User: The target is a GYD domain-containing protein.

Target sequence: MIFVTLMLPRGKGVSAVKYLKELKAPKGIKIRDIFFAFGKYDTMIIFEAPDERTAMNFVMETGFATEYIMETMIVIPAEEITGKPK

Starting nanobody sequence: ELQLVESGGGLVQAGGSLTVSCAASGFTSRLNHMGWSRQAPGKERELVAMITSDGRAKYADTVEGRFTISRDNAKNTLYLQMNSLKPEDTAMYYCVLQVLLSRGGHYRAEPYWGQGTQVTVSG

The two are predicted to dock like this:
Amino acid sequence: MIFVTLMLPRGKGVSAVKYLKELKAPKGIKIRDIFFAFGKYDTMIIFEAPDERTAMNFVMETGFATEYIMETMIVIPAEEITGKPK
Amino acid sequence: ELQLVESGGGLVQAGGSLTVSCAASGFTSRLNHMGWSRQAPGKERELVAMITSDGRAKYADTVEGRFTISRDNAKNTLYLQMNSLKPEDTAMYYCVLQVLLSRGGHYRAEPYWGQGTQVTVSG
């Protein structure tokens, strides 16, 4: 399953940059990409997990350490919906 | 309304033990992480320990083997047993909660923290 997480700073925890620089992905989590962004959310993580529980444990552990609000969506690659472009 | 109330802090001699606790109320989420962070004067806040709703615990390297986190899910109460205390453990200890809400494949985790309880280790 593929997930996208957006991170919004709120507390005085470890910064997202510092935390993710030192991160070793937990068992079952495969990080696809990390983007640092300009805007309300300052970080985006695209990752794979076998199920929602595994994904949410990773997300909540990250949000706990950083004191960020974590917004997470299950996503489907667009090609699975639209098929091959003409 | 969500409330986090820490208690049990105090003055203790080096090598001694202390238990701090946190009573949490006002939330209904099945999935949450609870834990402890601490901040000494002039230092950055650091993660101490975390425990999931199903009882899996993680610790900072600086406290592993000395501190034990536990929770009573029926009472929504979190405990931190601190053994072999050192002067460098002196800090304000904050109860931290991450609450997960879900709506049709969208998940929002929000952090909350209490006002803290002071632990002072003399020695």
């Amino acid at each position: 399953m593929i997930f996208v997480t957006l991170m919004l700073p709120r507390g005085k925890g470890v910064s997202a940059v510092k935390y993710l620089k030192e991160l070793k992905a937990p068992k079952g989590i495969k990080i696809r990409d990390i983007f640092f962004a300009f805007g309300k959310y300052d970080t985006m993580i695209i990752f794979e997990a076998p199920d929602e529980r595994t994904a949410m444990n990773f997300v909540m552990e990250t949000g706990f350490a950083t004191e960020y609000i974590m917004e997470t969506m299950i996503v489907i690659p667009a090609e699975e919906i639209t098929g091959k472009p003409k | 309304e969500l409330q986090l109330v820490e208690s049990g802090g105090g003055l203790v001699q080096a090598g001694g033990s202390l238990t701090v606790s946190c009573a949490a109320s006002g939330f209904t989420s099945r999935l949450n992480h609870m834990g402890w962070s601490r901040q000494a004067p002039g230092k950055e806040r650091e993660l101490v320990a975390m425990i999931t709703s199903d009882g899996r615990a993680k610790y900072a390297d600086t406290v592993e083997g000395r501190f034990t986190i536990s929770r009573d899910n029926a009472k929504n109460t979190l405990y931190l047993q601190m053994n072999s205390l050192k002067p460098e453990d002196t800090a304000m200890y904050y109860c931290v909660l991450q609450v997960l809400l879900s709506r049709g494949g969208h998940y929002r985790a929000e952090p909350y923290w209490g006002q803290g309880t002071q632990v002072t280790v003399s020695g």

Model: All structures and binding outcomes discussed here are computed, not measured.

User: The binder's His33, in CDR1, rests against the target's Met60. Does His33→Glu improve affinity?

Model: No, predicted affinity is steady, so the starting sequence remains the template, the design that replacements are made on and compared with. Glu33 still meets Met60. The binder's Met50 loses contact with target Glu61, and its Asp54 loses a salt bridge to target Arg53, at no apparent net cost.

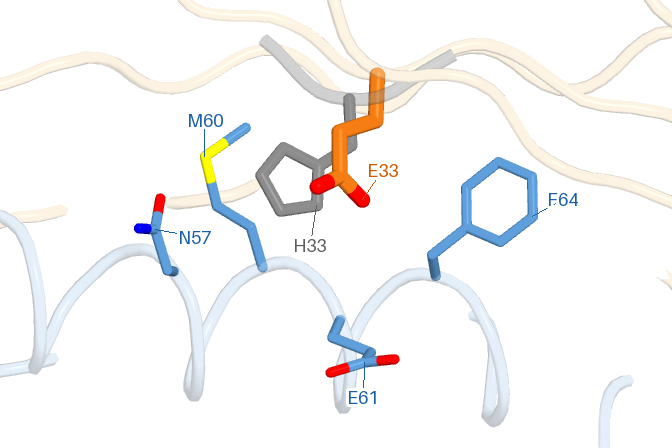
His33→Glu beside target Met60, Glu61 and Phe64, with the old side chain gray, the new one orange and target residues blue. Only one of the repeated predictions is pictured each time, with dashes for its possible hydrogen bonds; the text counts only contacts that most of the models share.

User: Pro111 in CDR3 nestles against target Arg10, Glu67, Tyr68 and Ile69. Is the effect of Pro111→Glu on affinity positive, negative, or null?

Model: Strongly negative in the prediction, with no reliable bound arrangement. Proline probably supplies both a snug fit and a rigid backbone, whereas glutamate is flexible and brings negative charge near the target's Glu67.

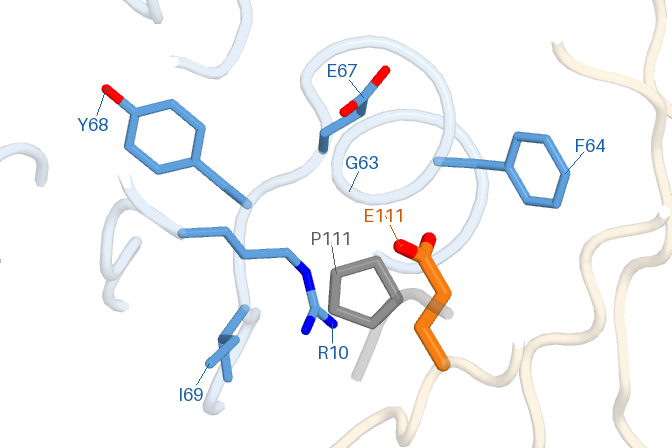
Pro111→Glu among target Arg10, Glu67, Tyr68 and Ile69.

User: Leu31 in CDR1 grazes target Arg53 and Met60. Tyr107 in CDR3 hydrogen-bonds to target Glu52, lies against Met56 and Thr72, and pairs with the Thr72 backbone. Does Leu31→Gln/Tyr107→Lys do anything to binding at all?

Model: Yes, it weakens predicted binding. Gln31 only brushes Met60. Lys107 forms a salt bridge with Glu52 and keeps the Met56 contact and backbone bond, but stops packing against Thr72. Losing the ring may cost more than the charge pair repays, though either replacement could be responsible.

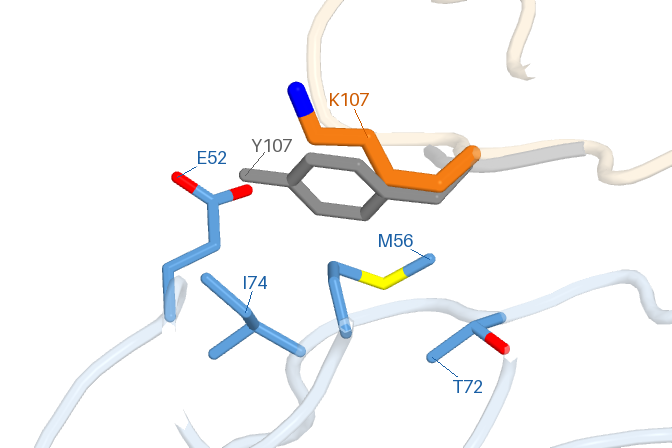
Tyr107→Lys with target Glu52, Met56, Thr72 and Ile74.

User: Asp54 in CDR2 makes that salt bridge to target Arg53. Does Asp54→Ser raise affinity?

Model: No, computed affinity holds level. Ser54 has no lasting contact, while the binder's His33 and Gln98 gain interactions with target Phe64. The bridge seems dispensable, as charge pairs often are when water competes for them.

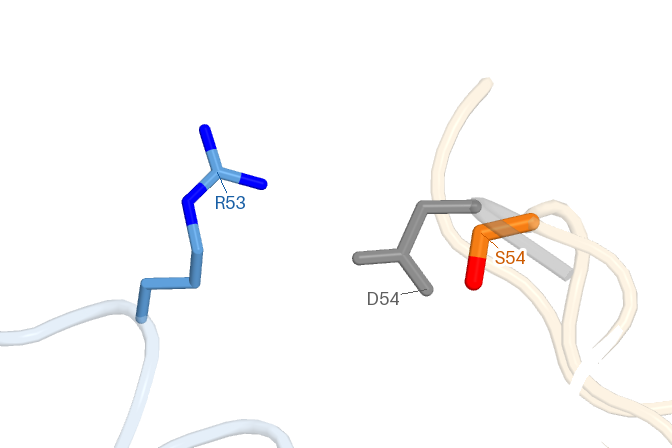
Asp54→Ser near target Arg53.

User: Gly35 in CDR1 just reaches target Phe64, and Leu100 in CDR3 sits against target Met56 and Met60. Is Gly35→Lys/Leu100→Ile positive, negative, or null?

Model: Negative by a wide predicted margin, and the complex cannot be modelled with confidence. Lysine may not fit where glycine sits, and isoleucine branches closer to the backbone than leucine, but this design cannot separate those effects.

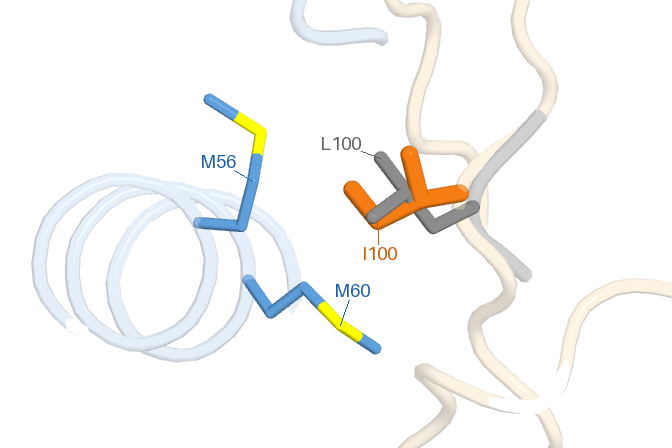
Leu100→Ile beside target Met56 and Met60.

User: Back at the binder's His33, which leans on target Met60, does His33→Ile affect binding?

Model: Yes, it strengthens predicted binding, and this design becomes the template. Ile33 covers Met60, Glu61 and Phe64 on the target's helix. Framework Arg45 also gains contact with target Lys12, while binder Asp54 loses its bridge. A branched hydrocarbon probably suits this largely nonpolar patch better than histidine or glutamate does.

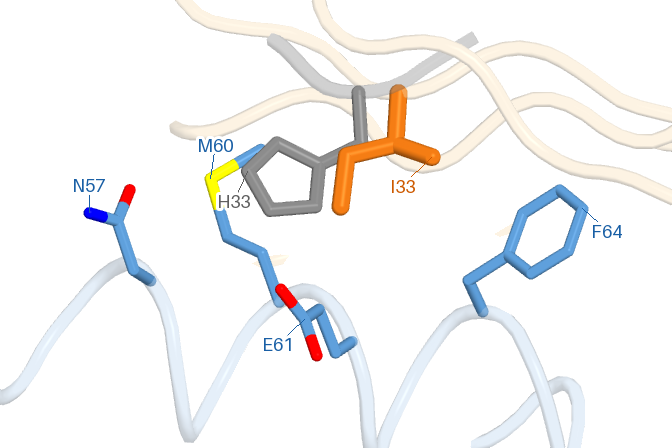
His33→Ile with target Asn57, Met60, Glu61 and Phe64.

User: Arg56 in CDR2 skims target Asn57 and Glu61, and Glu110 in CDR3 skims target Ile69. Can you tell me whether Arg56→Thr/Glu110→Leu improves affinity?

Model: Modelled affinity is steady, so neither is kept. Thr56 makes no persistent contact. Leu110 settles against Ile69, but the binder's Arg108 gives up its own packing there, so one contact may simply substitute for another.

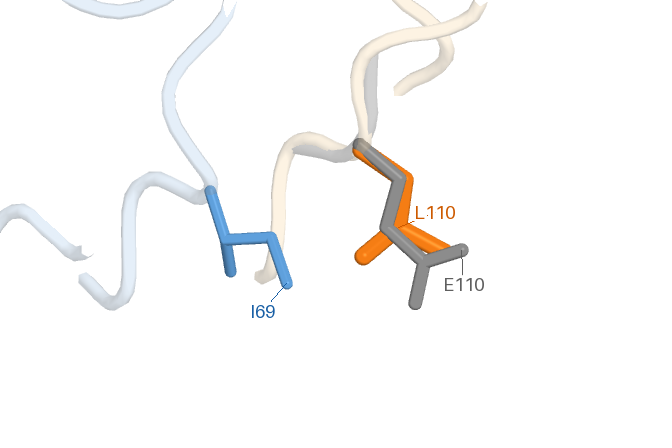
Glu110→Leu next to target Ile69.

User: Gln98 in CDR3 lies against target Met60, Gly63 and Phe64 and hydrogen-bonds to the backbone of Gly63 and Tyr68. Its neighbor Val99 hardly reaches Met60. Is Gln98→Asn/Val99→Tyr positive, negative, or null?

Model: Sharply negative, as predicted. Asn98 bonds to the Met60 backbone instead, Tyr99 stays marginal, and binder Ala109 loses its packing with target Met70. Asparagine is probably too short to reach glutamine's partners, although the tyrosine may share the blame.

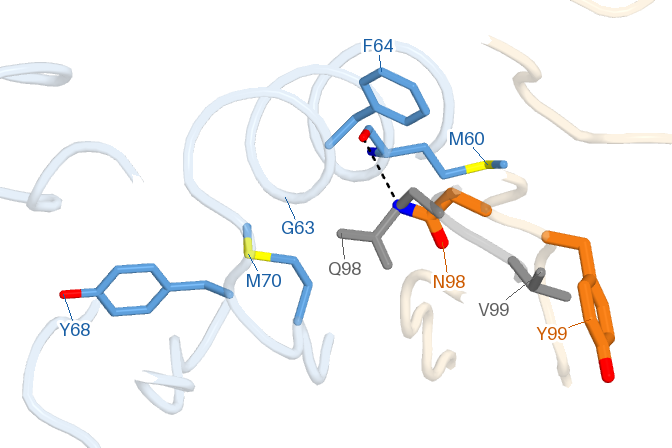
Gln98→Asn/Val99→Tyr with target Met60, Gly63, Phe64, Tyr68 and Met70.

User: The binder's Leu100 contacts target Met56 and Met60. Does Leu100→Tyr do anything to binding?

Model: Yes, it greatly weakens computed binding. Tyr100 touches the same methionines, and binder Leu31 even gains contact with Met56, so the contacts don't explain the drop. A larger, polar-tipped ring may simply fit less comfortably.

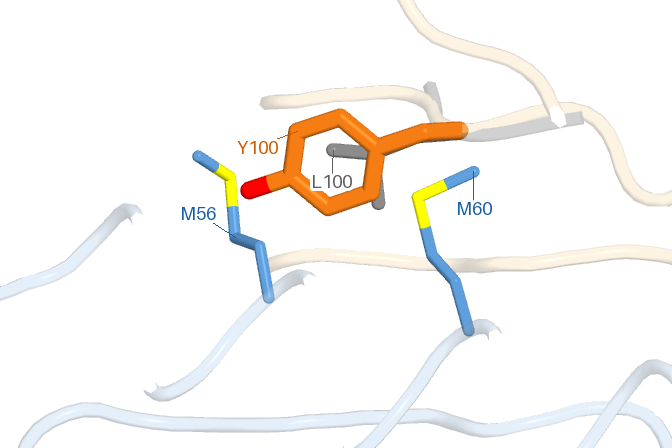
Leu100→Tyr beside target Met56 and Met60.

User: The binder's Gly35 lightly touches target Phe64. Does Gly35→Ser improve affinity?

Model: No, predicted affinity drops steeply, and no dependable binding geometry emerges. Even a small side chain seems too much here, perhaps because it crowds Phe64 or the nanobody's own structure. That makes lysine a plausible culprit in the earlier pair.

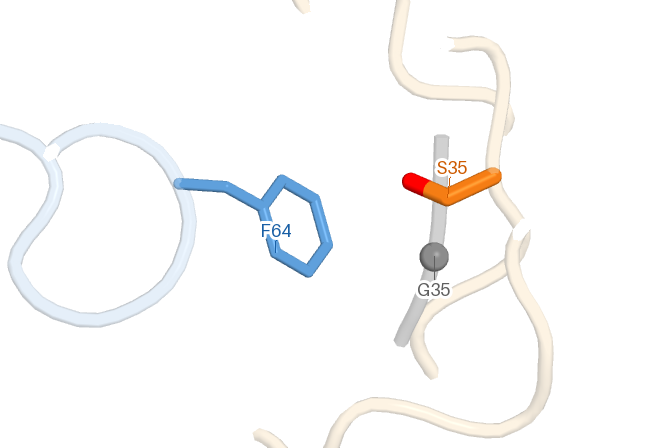
Gly35→Ser near target Phe64.

User: The binder's Gln98 combines packing with hydrogen bonds to the target backbone at Gly63 and Tyr68. Is the effect of Gln98→Phe positive, negative, or null?

Model: Negative, with a large predicted loss. Phe98 presses against target Met60, Gly63, Phe64 and Met70 but cannot make those bonds. Binder Ala109 and Pro111 also lose packing with target Met70 and Tyr68, respectively. Alongside the asparagine design, this suggests the site needs both reach and a polar tip.

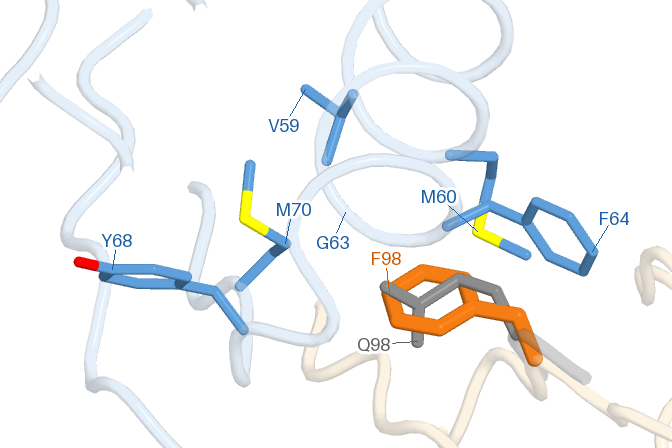
Gln98→Phe among target Met60, Gly63, Phe64, Tyr68 and Met70.

User: The binder's Glu110 has only glancing contact with target Ile69. Does Glu110→Val change binding at all?

Model: Not really, it's predicted to be neutral, and glutamate stays. Val110 finds no stable partner. With leucine also tolerated in a pair, this side chain appears to contribute little.

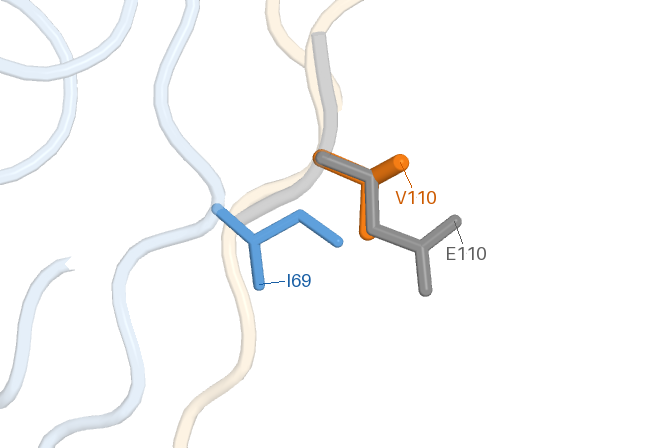
Glu110→Val next to target Ile69.

User: In the template, Leu31 rests on target Met60, while Gly105 in CDR3 has no regular contact. Does Leu31→Tyr/Gly105→Arg improve affinity?

Model: Yes, predicted affinity improves, and both replacements join the template. Tyr31 keeps the Met60 contact and hydrogen-bonds to target Asn57. Arg105 forms a salt bridge with target Glu52 and lies against Ile74. Each plausibly extends the interface, but neither can be credited alone.

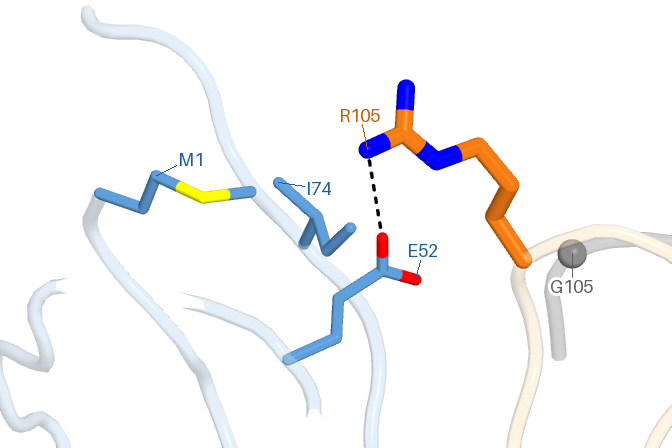
Gly105→Arg with target Met1, Glu52 and Ile74.

User: Binder Tyr31 now engages target Asn57 and Met60, and binder Leu100 meets Met56 and Met60. Is Tyr31→Trp/Leu100→Trp positive, negative, or null?

Model: Negative, according to the prediction. Trp31 shifts to target Arg53 and Met56, dropping the Asn57 bond, and Trp100 adds target Val59. Despite some gains nearby, binder Arg105 loses its salt bridge and binder Tyr107 leaves Met56. The bulky rings may be displacing useful neighbors.

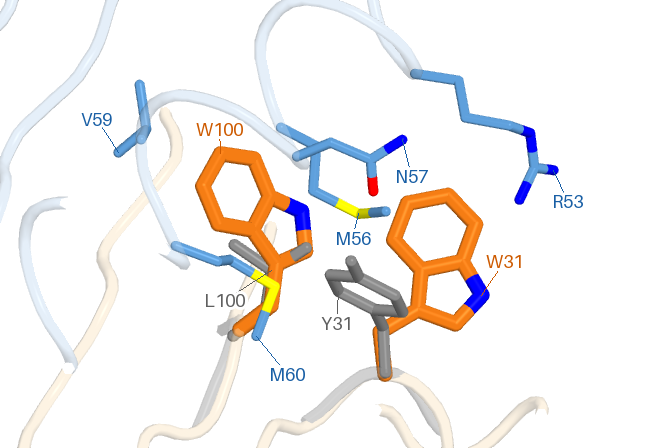
Tyr31→Trp/Leu100→Trp with target Arg53, Met56, Asn57, Val59 and Met60.

User: The binder's Tyr107 touches target Glu52 and Met56, hydrogen-bonds to Glu52, and pairs with the Thr72 backbone. Does Tyr107→His do anything to binding?

Model: Yes, it strengthens modelled binding, giving a new template. His107 retains the hydrogen bonds and the Met56 contact. Binder Arg105 now packs against Glu52 and framework Leu47 reaches target Val14, although binder Tyr31 loses its Asn57 and Met60 interactions. The smaller ring may leave Arg105 more room while preserving a flat shape that lysine lacks.

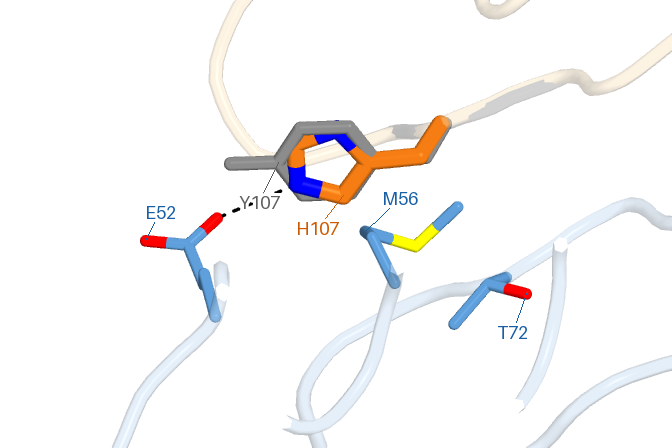
Tyr107→His beside target Glu52, Met56 and Thr72.

User: Arg108 in CDR3 lies along target Ile69 and Glu71, forming a salt bridge with the latter, but sits near the like-charged target Arg10. Binder Pro111 fits against Arg10, Glu67, Tyr68 and Ile69. Does Arg108→Asn/Pro111→Asp increase affinity?

Model: No, expected affinity falls sharply, and the binder's placement becomes uncertain. Any relief of repulsion is apparently outweighed. The result echoes Pro111→Glu, so an acid in place of proline may suffice, though removing the arginine could also matter.

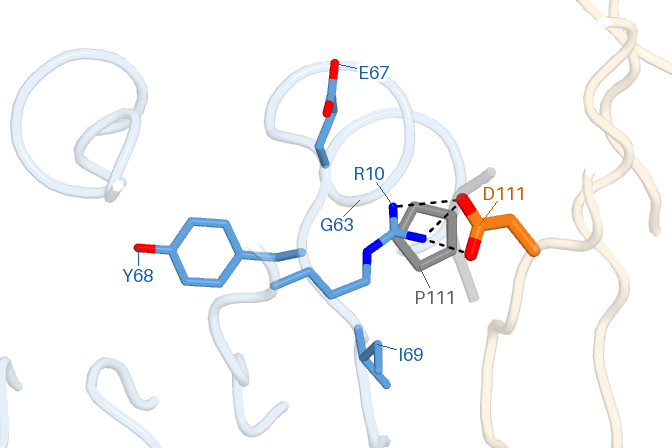
Pro111→Asp among target Arg10, Glu67, Tyr68 and Ile69.

User: The binder's Ile33 spans target Met60, Glu61 and Phe64. Is the reverse replacement, Ile33→His, positive, negative, or null?

Model: Heavily negative for predicted affinity. His33 packs only against Met60, and binder Leu47 loses target Val14 and Ala65. Binder Tyr31 regains its bond to target Asn57, but that seems a poor substitute for nonpolar coverage of the helix.

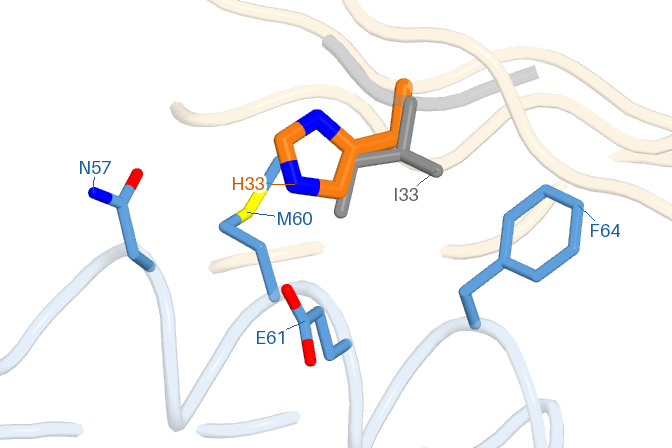
Ile33→His with target Asn57, Met60, Glu61 and Phe64.

User: With the template's Ile33 on that same patch, and His106 in CDR3 hydrogen-bonding to target Glu71, does Ile33→Trp/His106→Ser affect binding?

Model: Yes, predicted binding is much weaker. Trp33 covers the patch plus target Asn57, but binder Leu47 again loses Val14 and Ala65. Ser106 forfeits the Glu71 bond and merely brushes target Thr72. Excess bulk, the missing bond, or both could be responsible.

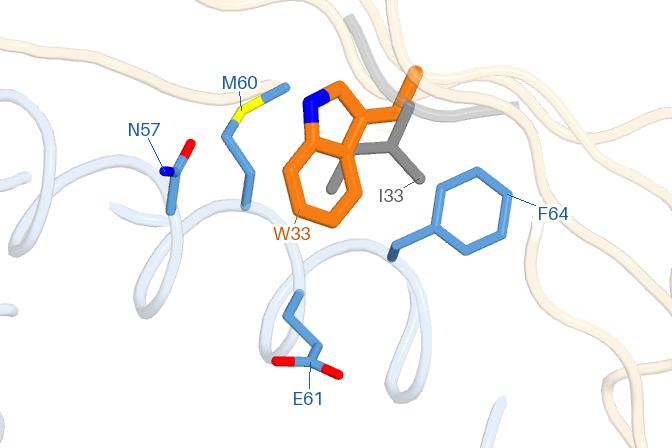
Ile33→Trp against target Asn57, Met60, Glu61 and Phe64.

User: Which design ranks best overall?

Model: The template carrying Leu31→Tyr/His33→Ile/Gly105→Arg/Tyr107→His. It is predicted to bind far better than the starting nanobody, with a confidently modelled interface.

Its sequence: ELQLVESGGGLVQAGGSLTVSCAASGFTSRYNIMGWSRQAPGKERELVAMITSDGRAKYADTVEGRFTISRDNAKNTLYLQMNSLKPEDTAMYYCVLQVLLSRGRHHRAEPYWGQGTQVTVSG

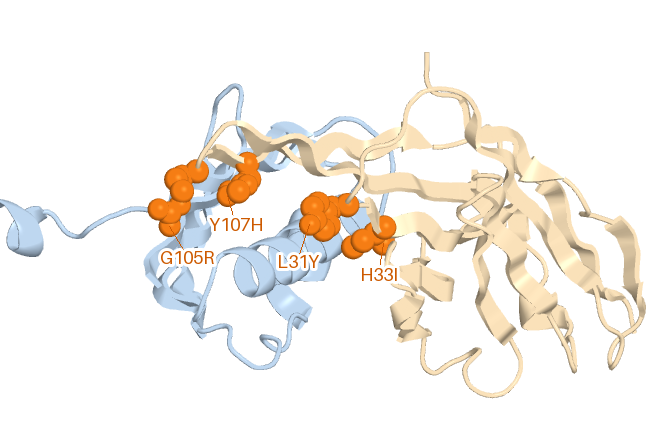
The whole final complex, with the target pale blue, the binder pale orange and side chains that differ from the start as orange spheres.

User: What does this target want from a binder?

Model: The predictions favor medium-sized nonpolar side chains over the target's helical Met56, Met60 and Phe64, namely isoleucine at binder position 33 and leucine at 100. They also favor glycine at 35, glutamine at 98 to reach the target backbone, and proline at 111 against target Arg10 and Glu67 through Ile69.

Along the target's strand, binder His107 and Ala109 make backbone hydrogen bonds with Thr72 and Met70, while binder His106 and Arg108 engage Glu71. Near target Glu52, a compact hydrogen-bonding ring is preferred at binder position 107. The binder's Arg105 supplies a complementary charge there, though its benefit is seen only together with Tyr31. Binder positions 54, 56 and 110 look tolerant.

The predictions argue against a side chain at binder position 35, acids at 111, large aromatics at 100, and giving up the hydrogen-bonding reach of Gln98. Bigger residues can touch more of this target and still rank lower, so a close fit that preserves neighboring contacts is the better guide.